Reshaping a helical minibinder against GrpE

The starting design was a 74-residue minibinder that laid two helices against GrpE, a bacterial co-chaperone. All structures and outcomes here were computed, so experiments might show different effects on binding.

Target sequence: MTQDNQHPSPEQENTDAHSPAEAVGETAEVKTPEQEIAELHQKLTEMQDNYLRAKAEGENIRRRAVEDIAKAHKFAIESFAEHLVPVTDSFYAALNAKAVDANAFKEGLEITLKQLLSAFEKGRMTELNPAVGDKFDPHHHQAIASVPSEQEANTIVSVLQRGYSIADRILRPALVTVSTPK

Starting binder: MSEEELERLKDLVREIISYLEQLIEYTREMNALLRQFIRTEDEEEKRRIYNAIQEVLNIIIDIFGKLLEVLDQI

Structure prediction before any mutation:
């Protein structure tokens, strides 16, 4: 269906011919019953056509949106994997190095650990590390204890373990303690 | 002692490598499923592929959580 709806015939429309008690010549074109029936059929056909077109357009828009989201998600995930490959190679190299003790080995890991954290950031990983005094958010935080504090109730007193999310999905919540009322 | 701590750290690195290799593998699998999802026109098959994508995503999230636990031990 390529067109604008067929515009209704013009439209010598009047309200209801069954109100003839109204003043003569008031507004009106007087339609025969046959003219009114024909106009109603045309309007019904036009409404049916408009409905089918709108339904088809809605499904096309929905399909395109799903495809666009999938393409965006693919890009983010593919980039993440490719950033992990050289980090994995660096960890293998650290195992093959001849470190003389634990301290030397750990120092040799510092560059590799920074590379890993950089790969996390490029994969759109977000750290969940609320500040002291922030309001507790059960979608991002897990309270393991309530403690007495001068802060308002249900605010963060300490962060025991940072949380993380990726692509807006929680990997793990931040583990926190929260304030109770005095 | 120092030798025991060195072997502990090496074992943690071996775990990190294992989790990273799994993350790479499952992330590539999810990318393949997403490409299949885009190409598929049958709505019932798209739904099945979408469910498989969600299952692989849950695996990735689980592996990532385990990786973070290992990193906390270094």
């Amino acid at each position: 269906m390529t067109q604008d709806n067929q515009h209704p015939s013009p439209e010598q429309e009047n309200t209801d011919a069954h109100s003839p008690a109204e003043a003569v010549g008031e507004t009106a074109e007087v339609k025969t019953p046959e003219q009114e029936i024909a106009e109603l059929h045309q309007k019904l056909t036009e409404m049916q056509d408009n409905y089918l077109r709108a339904k088809a357009e809605g499904e096309n828009i929905r399909r395109r949106a799903v495809e666009d989201i999938a393409k965006a998600h693919k890009f983010a995930i593919e980039s993440f994997a490719e950033h992990l490959v050289p980090v994995t190679d660096s960890f293998y190299a650290a195992l093959n190095a001849k470190a003389v003790d634990a301290n030397a080995f750990k120092e040799g890991l510092e560059i590799t650990l920074k590379q890993l954290l950089s790969a996390f950031e490029k994969g759109r990983m977000t750290e969940l590390n609320p500040a002291v005094g922030d309001k507790f958010d059960p979608h991002h935080h897990q309270a393991i204890a309530s403690v007495p504090s001068e802060q308002e109730a249900n605010t963060i007193v300490s962060v025991l373990q940072r949380g993380y999310s990726i692509a807006d999905r929680i990997l793990r919540p931040a583990l926190v303690t929260v304030s109770t009322p005095k | 002692m120092s030798e025991e701590e060195l072997e502990r750290l090496k074992d943690l690195v071996r775990e990190i490598i294992s989790y990273l290799e799994q993350l790479i593998e499952y992330t590539r699998e999810m990318n393949a499923l997403l490409r299949q999802f885009i190409r598929t026109e049958d709505e019932e098959e798209k739904r099945r592929i979408y469910n498989a994508i969600q299952e692989v995503l849950n695996i990735i999230i689980d592996i990532f959580g385990k990786l973070l636990e290992v990193l906390d031990q270094i």

The binder's first helix ran along a largely hydrophobic track, with Val13, Ile17 and Leu20 gathered around target Phe91 and Thr27 beside target Ile77. Its second helix set Phe64 and Leu71 against target Phe120, while Asp72 formed a salt bridge with target Arg172.

Round one looked at Val13Asp, Ile17Lys, Phe37Tyr and Leu68Asn, and the predicted call was greatly reduced binding. The variant could not be placed reliably on the target. Val13 and Ile17 had both covered target Phe91 and Leu95, where burying charges would plausibly be costly.

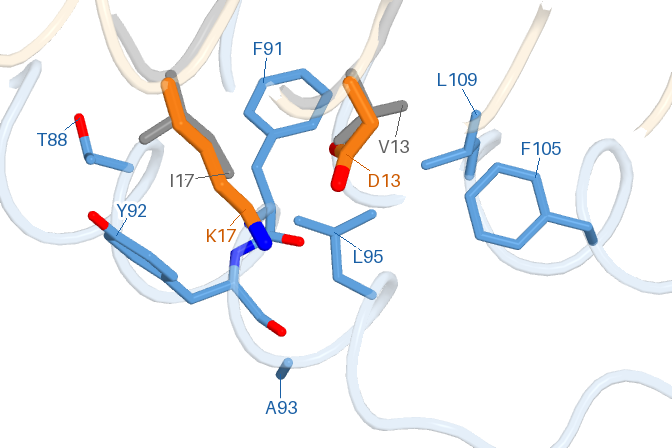
Val13Asp and Ile17Lys laid onto the earlier pose near target Phe91 and Leu95, with old side chains gray, new ones orange and target residues blue. Dashes in these pictures mark polar contacts in a single prediction; the discussion ignores those that don't recur across predictions.

With Thr27Met, Leu34Tyr and Leu68Phe applied in round two, predicted binding was enhanced, and this became the running best. The long, flexible Met27 kept threonine's contacts with target Ile77 and Ala81 and also reached Phe80 and Leu84. Tyr34 spread across target Ala70, His73 and Lys74, hydrogen bonding to the histidine. Phe68 left target Arg172 and gained Phe120 and Met125. Each larger side chain covered more surface, though their contributions could not be separated.

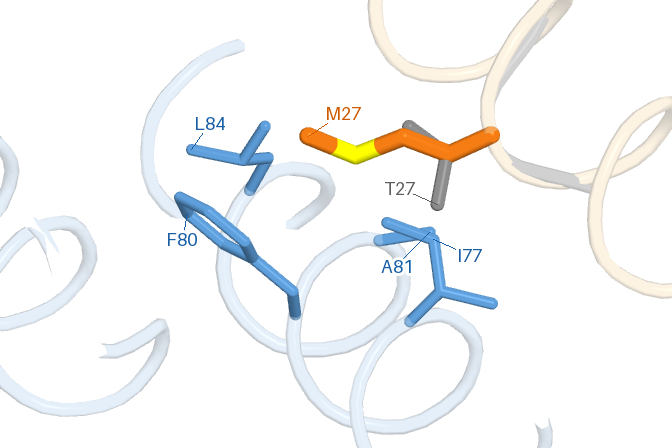
Thr27Met beside target Ile77, Phe80, Ala81 and Leu84.

Carrying Leu20Val, Met27Ile, Met30Gly and Ile38Val, the round-three design was expected to bind more weakly than the running best. Val20 touched target Leu84 but no longer reached Phe91 or Leu116, Ile27 lost target Leu84, and Gly30 and Val38 made no lasting contact. Shorter side chains apparently left the interface underfilled.

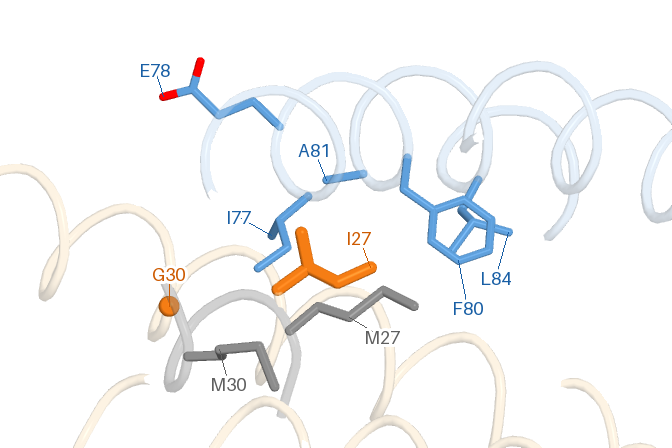
Met27Ile and Met30Gly near target Ile77, Phe80 and Leu84.

Round four examined Glu5Ala, Glu21Lys and Leu67Tyr, for which the prediction was much weaker binding. Lys21 kept a hydrogen bond to target Tyr92 but stopped packing against it, Ala5 only grazed target Ala102, and Tyr67 added target Leu116. The binder's Leu20 meanwhile lost target Thr88 and Leu116. These modest shifts did not readily explain so large a drop.

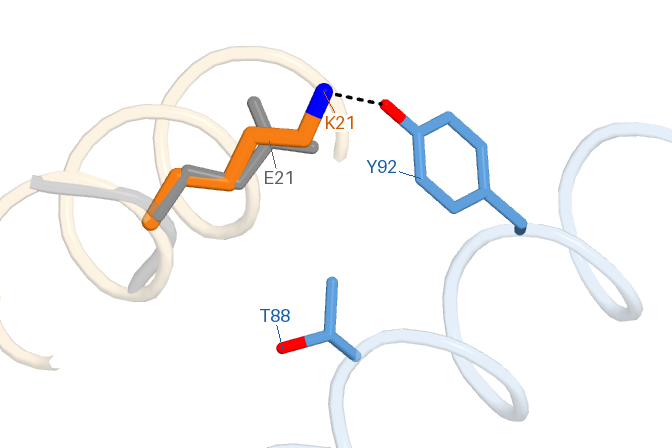
Glu21Lys near target Thr88 and Tyr92.

With Leu20Lys, Leu57Gln and Asp72Gly in round five, modelled binding fell sharply. No dependable complex emerged. Lysine brought a charge to where Leu20 had met target Phe91 and Leu116, a likely penalty, while Gly72 could not preserve the salt bridge to target Arg172.

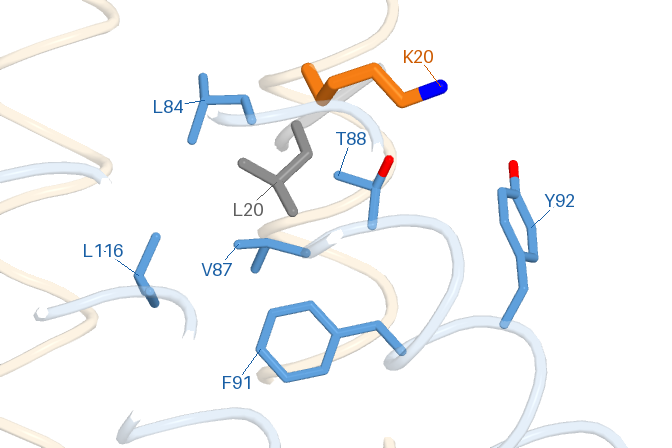
Leu20Lys among target Thr88, Phe91 and Leu116.

Bearing Asn31Ala, Ile61Asp, Phe64Trp and Glu69Ala, the round-six design was predicted to be a stronger binder and became the running best. Asp61 turned a packing contact with target Arg169 into a salt bridge while still touching Leu171. Trp64 offered a broader ring to the same pocket of target Phe80, Phe120, Met125 and Leu171. Ala31 gave up a hydrogen bond to the target backbone and rested on Glu78, which now also paired with the binder's Arg35. Ala69 hardly met the target. Better charge pairing and fuller packing may both have helped.

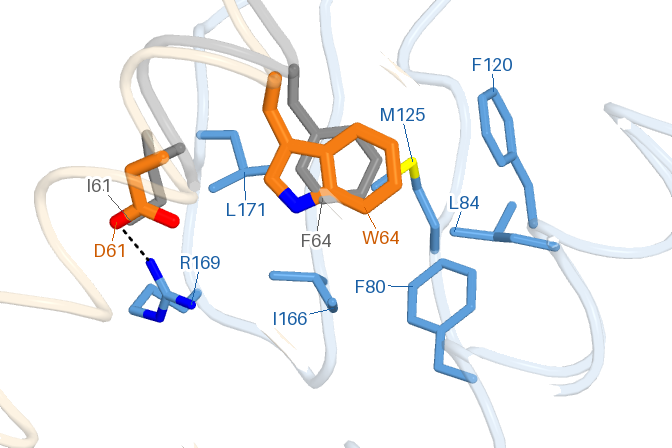
Phe64Trp and Ile61Asp with target Phe80, Phe120, Arg169 and Leu171.

Round seven tried Lys10Ser, Phe68Ile and Asp72Tyr, and the computed call was reduced binding. Ile68 merely brushed target Phe120, where phenylalanine had also spanned Met125, Tyr164 and Leu171. The salt bridges to target Arg169 and Arg172 both vanished. Ser10 exchanged packing on target Leu95 and Phe105 for a hydrogen bond to Lys98, evidently too little compensation.

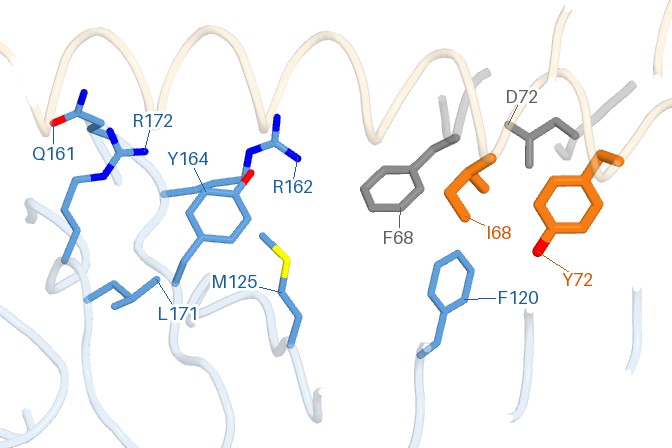
Phe68Ile and Asp72Tyr near target Phe120, Tyr164 and Arg172.

With Val13Tyr, Arg35Gln and Phe68Val applied in round eight, predicted binding was greatly reduced. Tyr13 hydrogen bonded to the backbone of target Leu109 but abandoned Leu95 and Phe105, suggesting a poor fit in valine's niche. Neutral Gln35 lost the salt bridge to target Glu78, and Val68 fell out of steady contact.

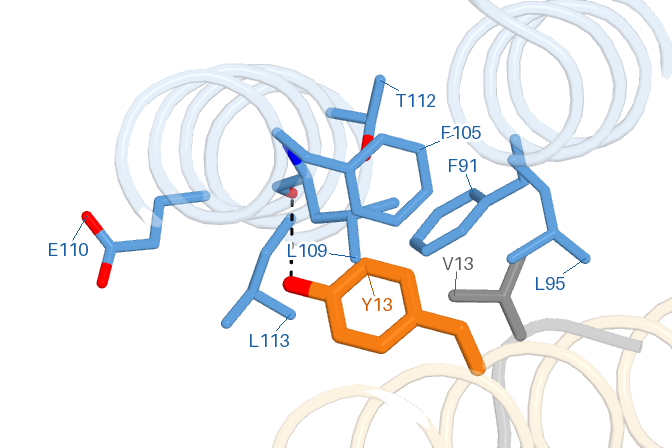
Val13Tyr among target Phe91, Leu95, Phe105 and Leu109.

Carrying Ile16Val, Ile17Val, Leu20Gly and Phe68Tyr, the round-nine design was modelled as far weaker than the running best. Its placement was uncertain. The edits at 16, 17 and 20 all trimmed side chains that had enclosed target Phe91, probably leaving that ring poorly covered.

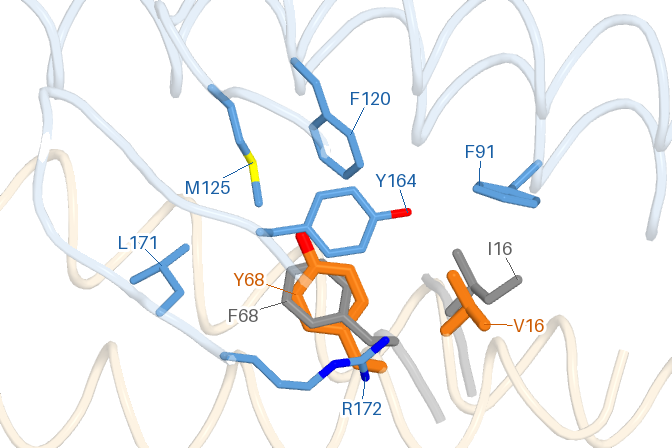
Phe68Tyr and Ile16Val with target Phe91, Phe120 and Tyr164.

Round ten looked at Glu5Asp, Met27Ile, Ala31Tyr and Leu71Phe, with a large predicted loss of binding. Ile27 now met target Phe75 and Phe80, Tyr31 moved from target Glu78 to Ala76, and Phe71 traded target Phe120 for Leu113. Asp5 lost its hold on target Ala102. The changed partners suggested a shifted interface, perhaps forced by the added rings.

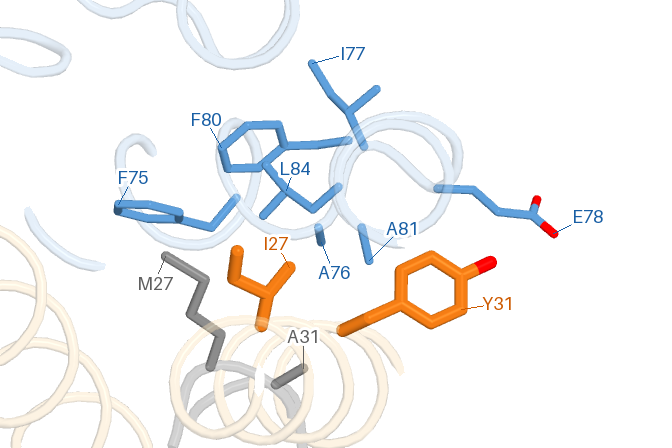
Met27Ile and Ala31Tyr near target Phe75, Ala76 and Phe80.

With Leu20His, Ile38Leu and Phe68Tyr in round eleven, binding was expected to be much reduced. His20 hydrogen bonded to target Thr88 and the Leu84 backbone but left Phe91 and Leu116. Leu38 swapped target Glu67 for Lys74, and Tyr68 retained only target Phe120. Polar groups seemed poor substitutes for hydrophobic packing at 20 and 68.

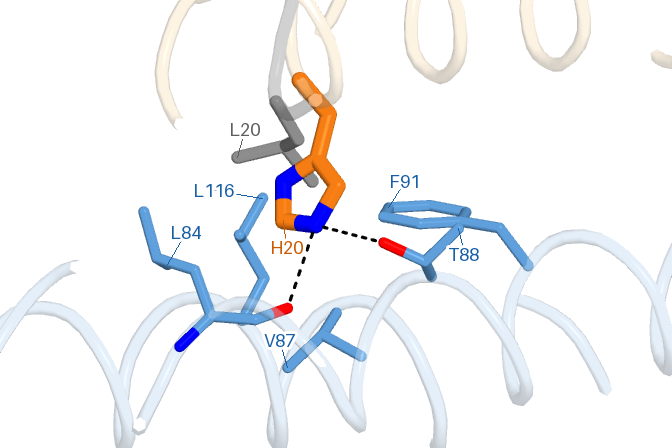
Leu20His beside target Leu84, Thr88 and Phe91.

Bearing Leu6Pro, Met27Leu, Ala31Ile and Gly65Ala, the round-twelve design was a weaker binder in the prediction. Pro6, a residue that tends to disturb helices, lost target Asp101 and Phe105. Leu27 fell short of target Leu84, as isoleucine had. Ile31 gained target Lys74 and Ile77, while position 65 stayed clear of the interface.

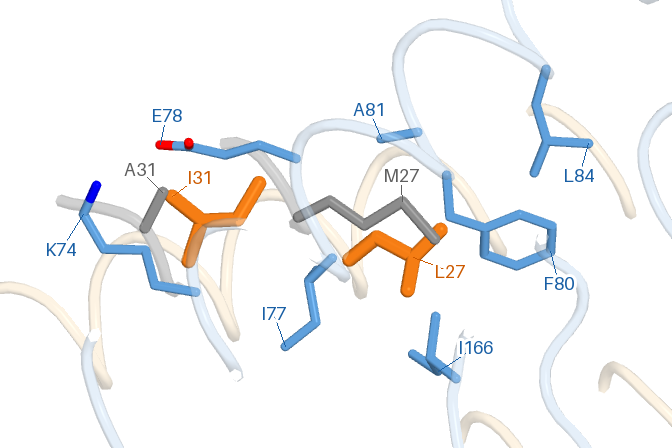
Met27Leu and Ala31Ile near target Lys74, Ile77 and Leu84.

Round thirteen tested Leu9Gln, Ile24Leu, Tyr34Val and Phe68Tyr, and predicted binding dropped steeply. No trustworthy arrangement was found, so any cause was conjecture. Gln9 put a polar group where leucine had met target Phe105, Val34 removed a broad ring, and Tyr68 again added a hydroxyl at a mostly nonpolar site.

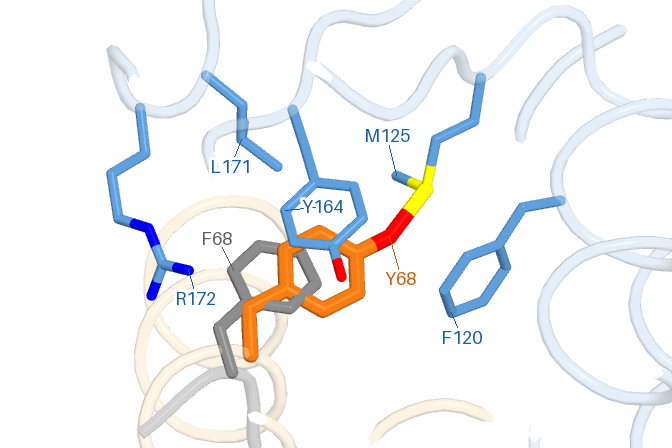
Phe68Tyr near target Phe120, Met125 and Tyr164.

With Glu21Val, Arg35Lys and Asp72Tyr applied in round fourteen, computed binding was reduced. Val21 lost the hydrogen bond to target Tyr92, and Tyr72 the salt bridge to target Arg172. Lys35 kept its charge yet no longer paired with target Glu78, and the binder's Asp61 parted from target Arg169. Together these losses suggested that the polar contacts mattered too.

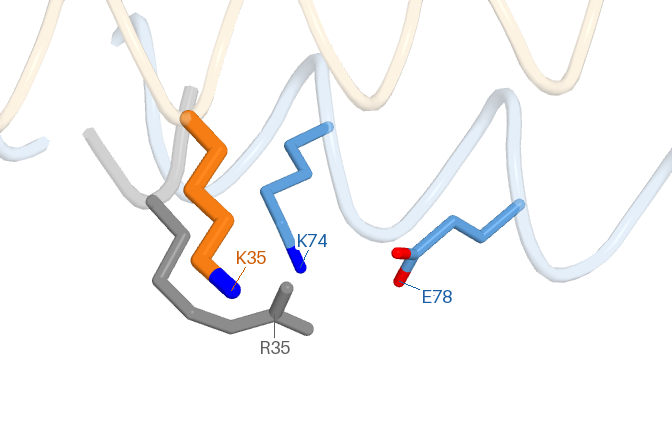
Arg35Lys beside target Lys74 and Glu78.

Carrying Val13Leu, Tyr34Leu and Arg35His, the round-fifteen design was predicted to bind less well than the running best. Leu13 remained hydrophobic but exchanged target Phe91 for Ala94, hinting that shape mattered there. Leu34 kept tyrosine's partners with a smaller surface, and His35 lacked the salt bridge to target Glu78.

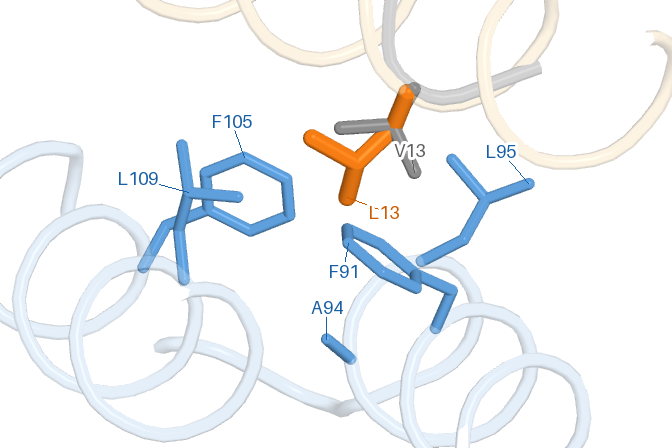
Val13Leu among target Phe91, Ala94 and Leu95.

Round sixteen examined Val13Thr, Ala31Asn and Tyr34Phe, and the modelled call was weaker binding. Thr13, close to valine in shape but polar, lost target Phe105 and Leu109. Phe34 held only target Lys74, suggesting that tyrosine's hydroxyl had helped seat the ring. Asn31 still touched target Glu78.

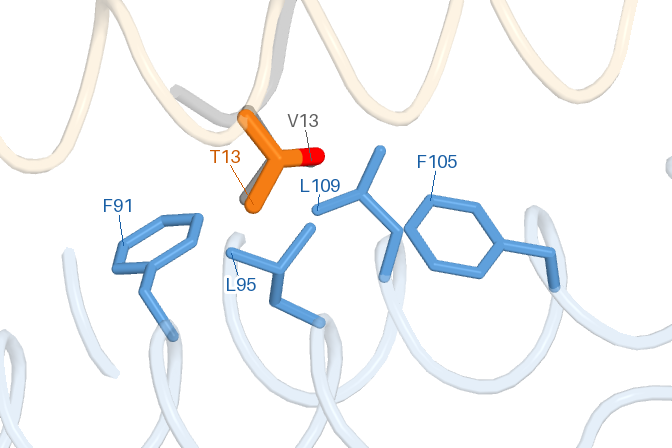
Val13Thr with target Phe91, Phe105 and Leu109.

With Met27Val, Tyr34Phe, Phe37Ile and Ile38Asp in round seventeen, predicted binding was greatly reduced. Val27 lost target Phe80 and Leu84, Phe34 left target His73 and Lys74 for Ile77, and Ile37 lost target Val66 and Ala70. Asp38 formed a salt bridge with target Lys74, which apparently could not repay the missing packing.

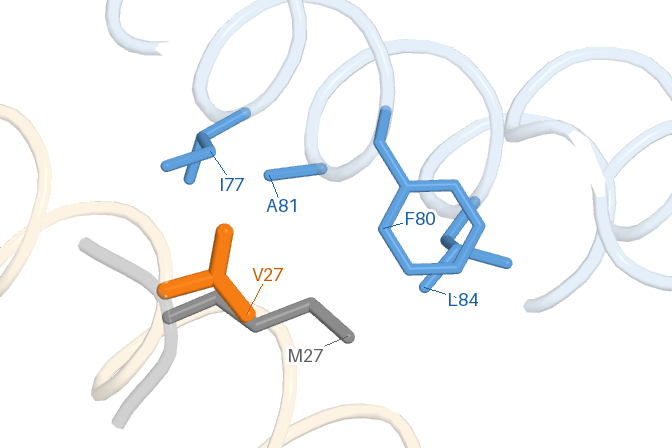
Met27Val beside target Ile77, Phe80, Ala81 and Leu84.

The best design overall came from round six. It carried Thr27Met, Leu34Tyr and Leu68Phe together with Asn31Ala, Ile61Asp, Phe64Trp and Glu69Ala, and was predicted to bind better than the start, with a confidently modelled interface.

Final binder: MSEEELERLKDLVREIISYLEQLIEYMREMAALYRQFIRTEDEEEKRRIYNAIQEVLNIIDDIWGKLFAVLDQI

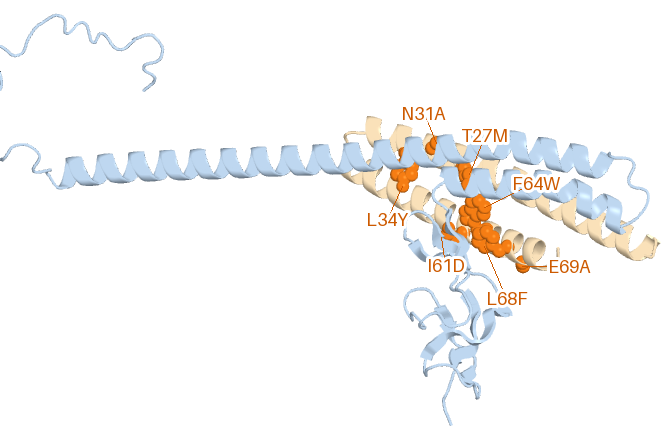
The whole final complex, with the target pale blue, the binder pale orange and side chains that differ from the start as orange spheres.

Because edits always came in groups, the preferences at single positions remained inferences. On the binder's first helix, the predictions favored closely fitted hydrophobic residues around target Phe91, namely Val13, Ile16, Ile17 and Leu20. They also favored a long methionine at 27, reaching target Phe80 and Leu84, and tyrosine at 34 over target His73 and Lys74. On the second helix they favored the aromatic Trp64 and Phe68 against target Phe120, Met125 and Leu171. Around this core, binder Asp61 and Asp72 suited target Arg169 and Arg172, binder Arg35 suited target Glu78, and binder Glu21 suited target Tyr92. The predictions argued against charged or polar residues at 13 and 20, extra bulk at 13, shorter or branched residues at 27, a smaller side chain or added hydroxyl at 68, and giving up hydrophobic packing for an isolated hydrogen bond or salt bridge.